Engineer: The target is a bacterial DUF1871 domain-containing protein.

Target sequence: MSSNIDSDFYTLVREALHKKWDPIGVCAYSEEMGEYDGYLPNLCRILKEDGSEDQVFNFLWTAETDSMGLSGDVQATREFSRWLVSLKR

Starting minibinder: SYAARLEEYKELQARIREQIADSWLEMRAAGKSPEEIVASLRRDIALHERLKAEAEEEDLKKVFRAGLNLLGFFERVTEKEIQ

Computed backbone of the complex, before any changes:
């Protein structure tokens, strides 16, 4: 039960990184999810430890603007962070 | 100015990424094999790594880093088609 719930949550977040966040813009070219897999362990850990919206945002913003080198979309990343935090119940 | 230079790099990044995506789509439309496409992408990756290493400004390095992310994505997706 709990391992299936954790796996379902992990899968949901993985899918959302590709379909909802997607700062690189790869979703239009392929359904292959994996581009953002490097961020999943830390992101899921933050979410499991009741991380705040700001903690989630800061993690994703650093990934977007530093690791990926993008200019960044503050509103989109803030909204996605809020949505992720809302998944925790 | 610094603000003008940042805008120039943002525009360059967008153009490079568009060229990468267009090239990938064109190769597929031309019927090139996954092997041929991967080889082309790997040459472009090597070029972008060199340009990134040669860039002196961090903001310019970020332009090539962003290009490398997209190139790497297309290379990985296409490589899976080889099987």
């Amino acid at each position: 039960m709990s391992s299936n719930i954790d796996s379902d949550f992990y899968t949901l977040v993985r899918e959302a990184l590709h379909k909802k966040w997607d700062p690189i813009g790869v979703c239009a070219y392929s359904e292959e999810m994996g581009e953002y897999d490097g961020y999943l362990p830390n992101l899921c850990r933050i979410l499991k430890e009741d991380g705040s919206e700001d903690q989630v945002f800061n993690f994703l913003w650093t990934a977007e603007t530093d690791s990926m080198g993008l200019s960044g979309d503050v509103q989109a990343t803030r909204e996605f962070s809020r949505w992720l935090v809302s998944l925790k119940r | 100015s610094y603000a003008a230079r940042l805008e120039e790099y943002k525009e360059l990044q967008a153009r490079i990424r568009e060229q990468i995506a267009d090239s990938w789509l064109e190769m597929r439309a031309a019927g090139k094999s996954p092997e041929e496409i991967v080889a082309s992408l790997r040459r472009d990756i090597a070029l972008h790594e060199r340009l990134k290493a040669e860039a002196e400004e961090e903001d310019l390095k970020k332009v090539f880093r962003a290009g490398l992310n997209l190139l790497g994505f297309f290379e990985r997706v296409t490589e899976k088609e080889i099987q």

Analyst: Every structure and binding outcome here is predicted by modelling, not measured.

Engineer: Binder L25 rests on target Y29, and binder F73 on target V26, S30 and E35. Briefly, how does L25→V + F73→K change binding?

Analyst: It erodes predicted binding, so we keep the starting design. No reliable bound arrangement emerges. Both edits may sacrifice nonpolar packing, but their effects can't be separated.

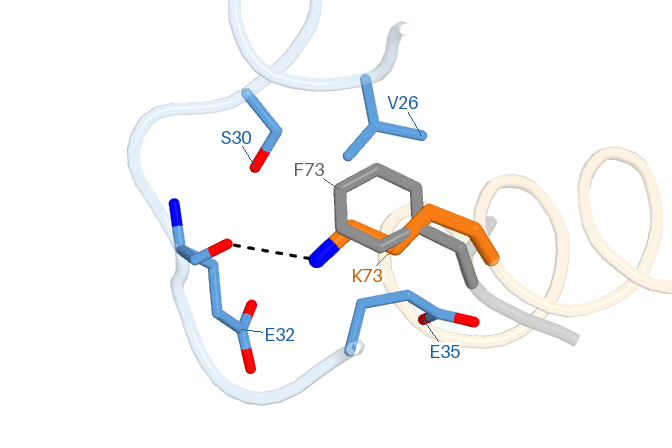
F73→K near target V26, S30, E32 and E35, with the old side chain gray, the new one orange and target residues blue. These views use one predicted model apiece and draw its polar contacts as dashes; the text follows the consensus of the predictions, so the two can differ.

Engineer: Binder A21 touches target Y29, while binder N69 meets target I24 and hydrogen-bonds to M68's backbone. If A21→V + N69→T were the only difference, would binding remain the same?

Analyst: Yes, it is predicted to stay about the same, so neither is kept. Those contacts survive, threonine adds packing on target M68, and binder A66 meets target G69, apparently to little effect.

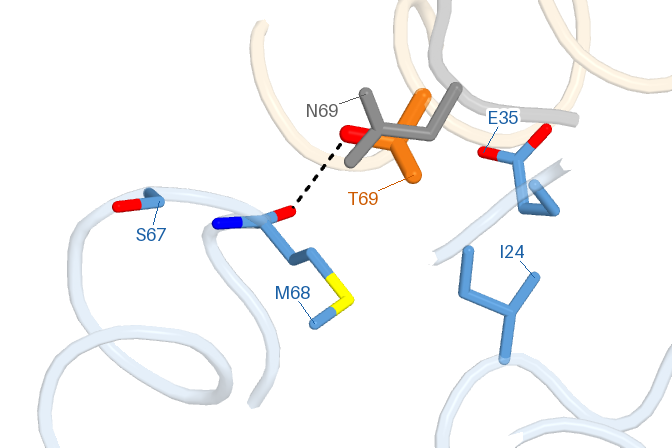
N69→T with target I24, E35, S67 and M68.

Engineer: Returning to the positions against target Y29 and the V26 patch, how does L25→W + F73→H look?

Analyst: Poor; modelled binding deteriorates, and the binder's placement becomes uncertain. Tryptophan may fit badly where leucine sat, or histidine may be too polar to replace phenylalanine.

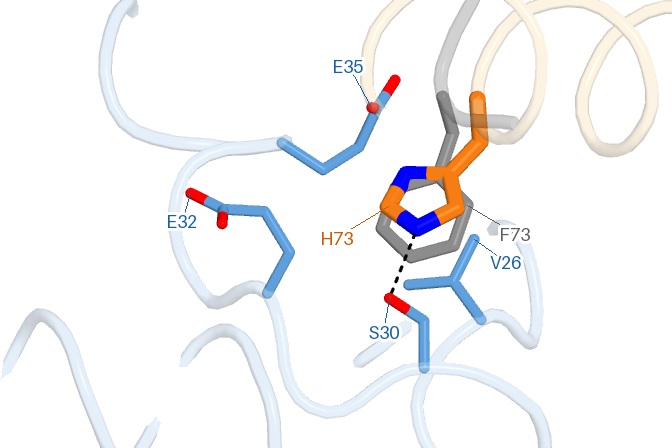
F73→H beside target V26, S30, E32 and E35.

Engineer: Binder A4 and R15, on helix 1, make no lasting target contact. What does A4→E + R15→I do?

Analyst: It leaves predicted binding about as is. Neither replacement engages the target, which probably explains why.

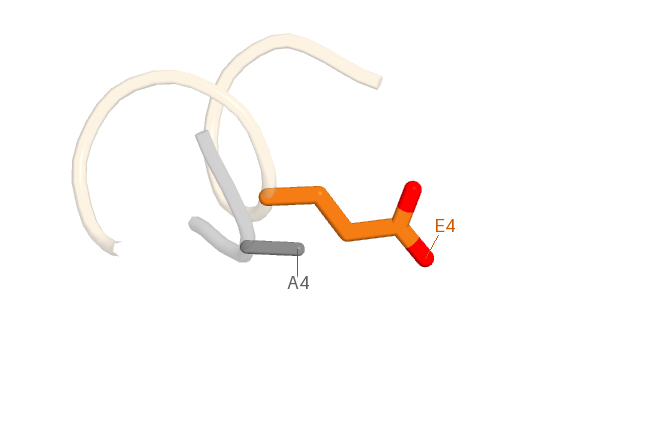
A4→E, with no target residue near enough to draw.

Engineer: Binder Q13 hydrogen-bonds to target G69's backbone and touches target L70; binder K80 forms a salt bridge with target E32. Would binding hold with Q13→R + K80→R?

Analyst: No, it is expected to decrease. R80 keeps the bridge, but R13 only grazes target L70 and S71, and binder K62 loses its hydrogen bond to target T65's backbone. Losing the bonds to G69 and T65 may be the cost.

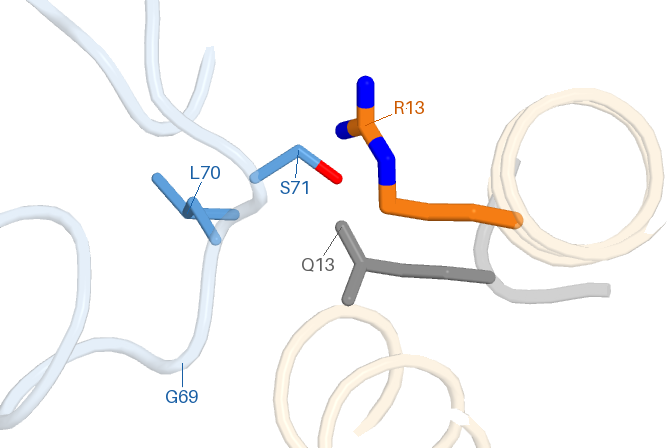
Q13→R with target G69, L70 and S71.

Engineer: Binder R76 forms a salt bridge with target E35. How does R76→N look?

Analyst: Unremarkable, with computed binding essentially unchanged. Asparagine makes no steady contact, suggesting this bridge contributes little.

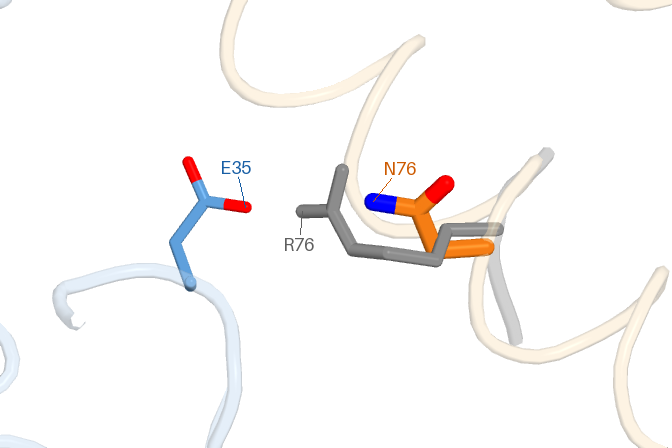
R76→N and target E35.

Engineer: Binder F74 lies against target Y29, and R76 has that bridge. Explain how F74→Y + R76→K changes binding.

Analyst: It sharply erodes predicted binding, leaving no dependable docking. Since position 76 tolerates asparagine, suspicion falls on tyrosine's added hydroxyl, which could be awkward in a snug nonpolar site, though that edit isn't isolated.

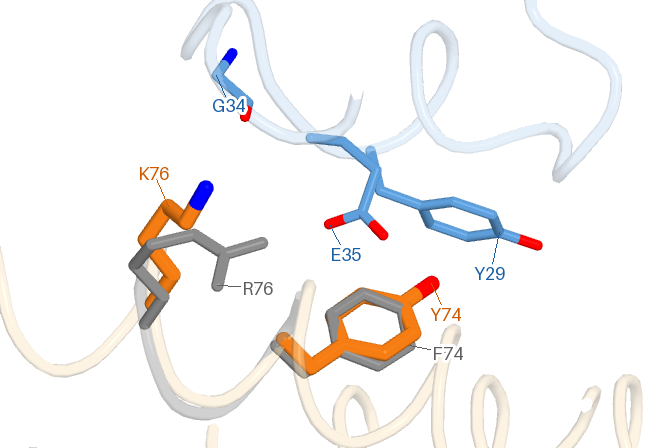
F74→Y + R76→K laid onto the earlier design's pose, with target Y29, G34 and E35.

Engineer: Binder R17 touches target I24 and hydrogen-bonds to its backbone. With only R17→W, would binding stay the same?

Analyst: Yes, roughly, in the prediction. Tryptophan preserves the hydrogen bond and shifts its packing to target G25 and Y29, seemingly an even trade.

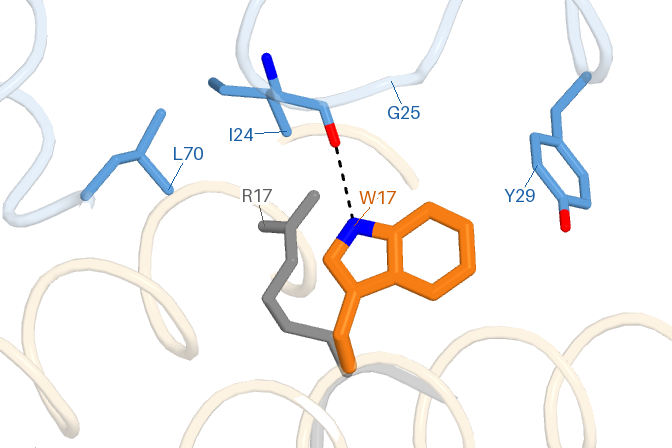
R17→W among target I24, G25, Y29 and L70.

Engineer: Binder K10 just brushes target S71. How does K10→A look?

Analyst: Neutral, with modelled binding much the same. Alanine also brushes S71. Binder K62 loses its bond to target T65, so that bond alone appears dispensable.

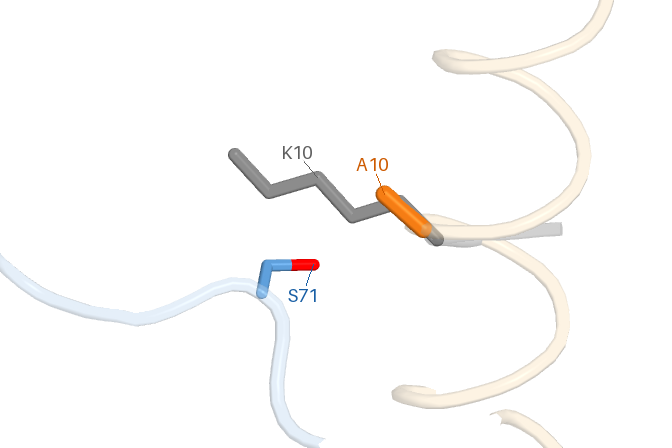
K10→A near target S71.

Engineer: From that same glancing contact, what does K10→R do?

Analyst: It leaves expected binding about where it was. Arginine packs against target S71 and hydrogen-bonds to it, but perhaps water satisfies that serine equally well.

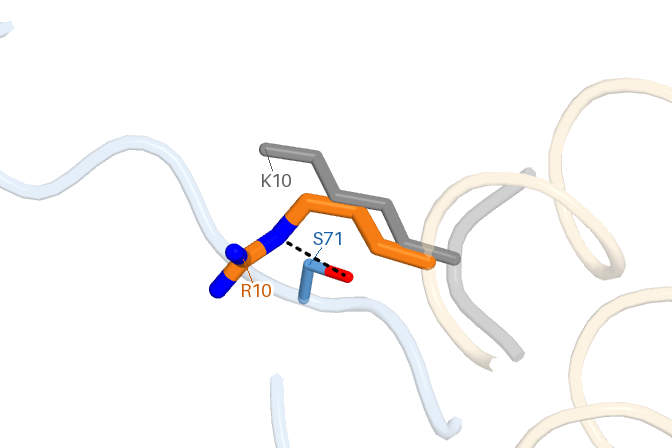
K10→R near target S71.

Engineer: Binder L25 meets target Y29; binder K62 bonds to target T65's backbone and touches G69. Would binding be unchanged by L25→D + K62→E?

Analyst: No, it is predicted to fall steeply, with no trustworthy bound structure. Aspartate is probably a poor partner for Y29's ring, and added negative charge may repel this acidic target surface.

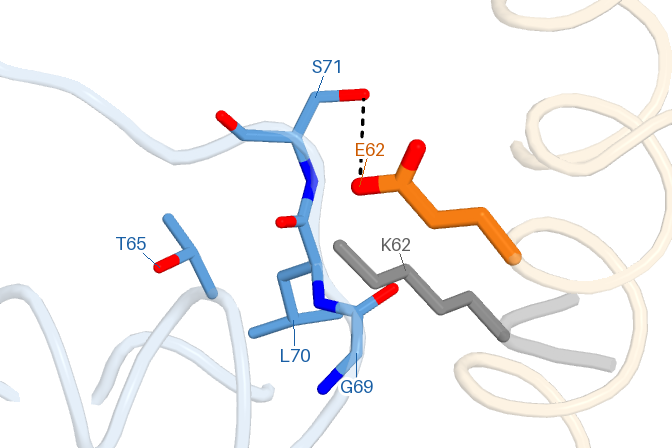
K62→E with target T65, G69, L70 and S71.

Engineer: Binder N69, on helix 3, touches target I24 and bonds to M68's backbone. How does N69→H look?

Analyst: Very promising: predicted binding improves greatly, making this the best design so far. Histidine lies against target I24 and M68 and hydrogen-bonds to E35 and S67's backbone. Threonine also touched both nonpolar residues without benefit, so the gain plausibly comes from a ring that packs while reaching two polar partners.

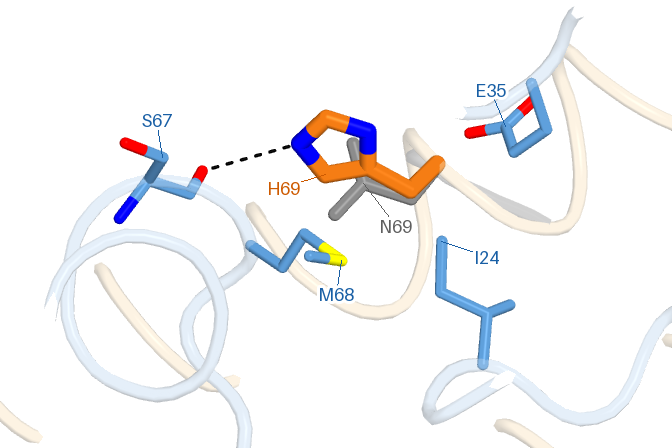
N69→H with target I24, E35, S67 and M68.

Engineer: In that design, binder R65 touches target M68 and holds D66 by a salt bridge and a backbone hydrogen bond. Binder F73 covers target V26, S30 and E35. What does R65→V + F73→V do?

Analyst: It erodes computed binding severely. V65 touches target M68 and G69 but releases D66, and V73 loses S30. Although binder A66 gains target G69, binder R17 and L70 stop packing against target I24, and binder A21 leaves target Y29. The valines are probably too short, loosening the wider interface.

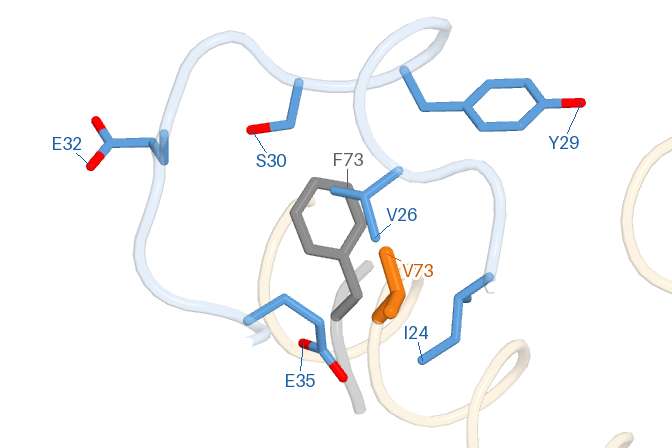
F73→V with target I24, V26, Y29, S30, E32 and E35.

Engineer: Binder Q13 now bonds to the backbones of target G69 and S71 and touches target L70. Binder A66 shares a backbone-to-backbone hydrogen bond with target M68. Would Q13→R + A66→S match the best design so far?

Analyst: No, predicted binding would increase, so both edits join H69. R13 keeps the G69 bond and packs against target L70 and S71. S66 keeps the M68 bond and adds packing on target G69 and L70, while binder K10 loses S71. A closer fit to this loop may explain it. R13 appeared in a losing pair earlier, so serine or the changed surroundings may matter.

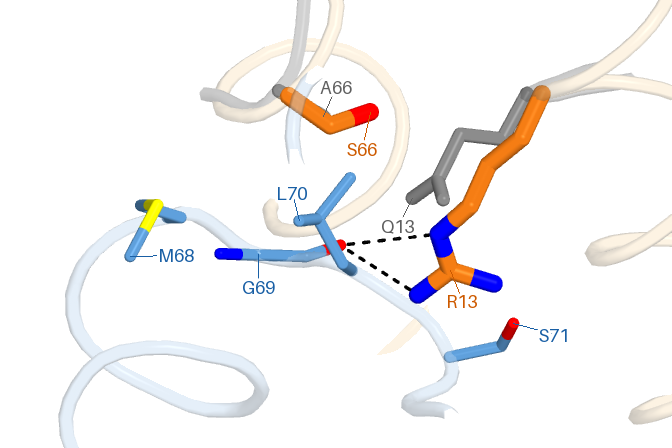
Q13→R + A66→S with target M68, G69, L70 and S71.

Engineer: Binder V63 skims target G69, and binder L70 rests on target I24. How does V63→G + L70→D look?

Analyst: Very poor; modelled binding deteriorates badly, and no convincing complex forms. Glycine may destabilize helix 3, while aspartate likely puts a charge where nonpolar packing was.

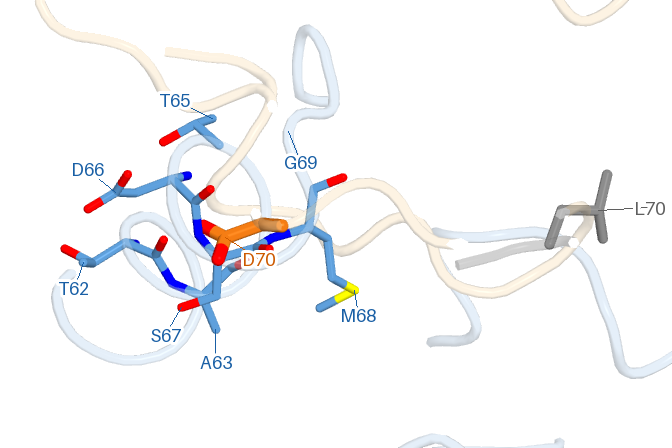
Binder L70→D laid onto the earlier design's pose, with target T62, A63 and T65 through G69.

Engineer: Binder A21 sits against target Y29. How does A21→G change binding?

Analyst: It leaves predicted binding about level and isn't kept. Glycine hardly reaches Y29, and valine made little difference in an earlier pair, so this contact seems minor.

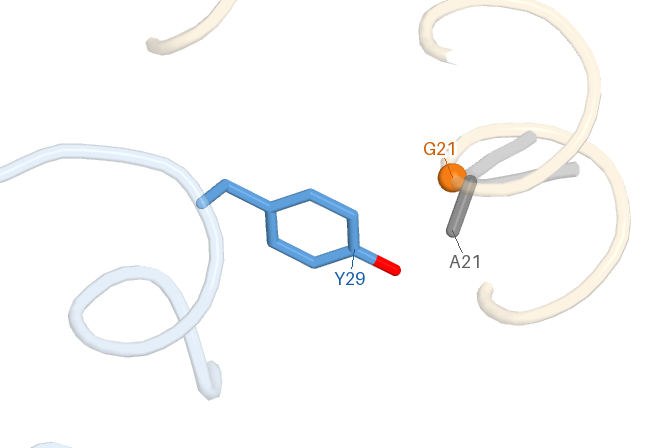
A21→G beside target Y29.

Engineer: Binder R17 bonds to target I24's backbone, and binder A21 still meets target Y29. If R17→F + A21→G were the only difference from the best design so far, would binding remain the same?

Analyst: No, it is predicted to increase, and both are kept. F17 trades the hydrogen bond for packing against target I24 and L70. G21 only skims target Y29, and binder R13 loses target S71. Since A21→G alone was neutral, phenylalanine probably drives the gain by spanning two nonpolar side chains, though glycine might assist. Tryptophan, neutral in the starting design, packed elsewhere.

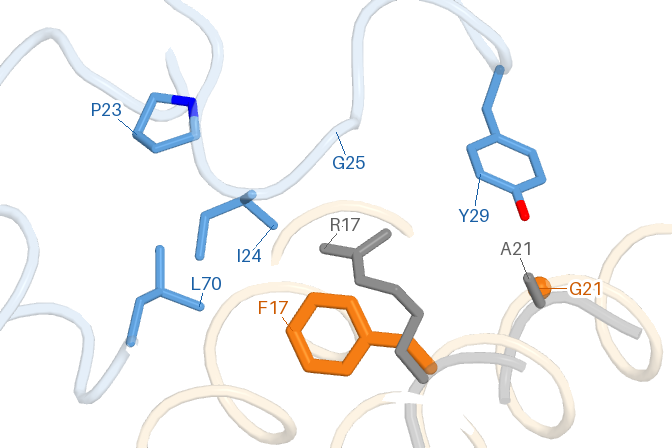
R17→F + A21→G with target P23, I24, G25, Y29 and L70.

Engineer: Which design is best overall?

Analyst: The one carrying Q13→R + R17→F + A21→G + A66→S + N69→H, predicted to bind far better than the start, with a confidently modelled interface.

Final sequence: SYAARLEEYKELRARIFEQIGDSWLEMRAAGKSPEEIVASLRRDIALHERLKAEAEEEDLKKVFRSGLHLLGFFERVTEKEIQ

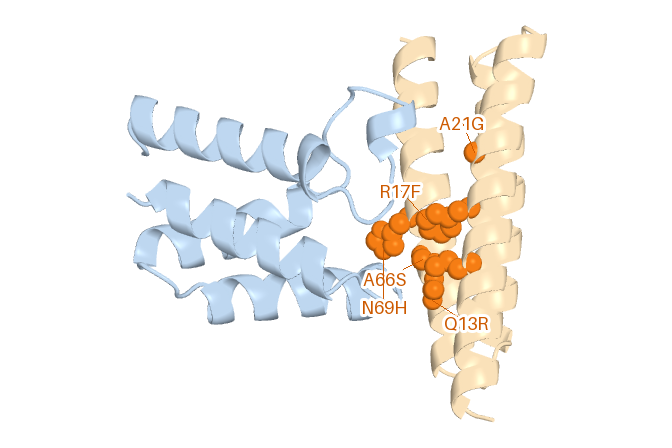
The final complex, with the target pale blue, the binder pale orange and side chains differing from the start as orange spheres.

Engineer: What does this target want from a binder?

Analyst: The predictions most clearly favor histidine at binder position 69, packing on target I24 and M68 while hydrogen-bonding to E35 and S67's backbone. They also favor phenylalanine at 17 across target I24 and L70, and binder R13 with S66 against the target's G69 loop.

They favor retaining binder L25 and F74 on target Y29, binder L70 on target I24, binder F73 over target V26, and the long, positive binder R65 at target D66, though that evidence comes from paired edits. Designs that shrink those side chains, or make the nonpolar ones more polar, fare worse, with large predicted losses in both that add acidic residues. Binder positions 4, 10, 15, 21 and 76 appear more forgiving.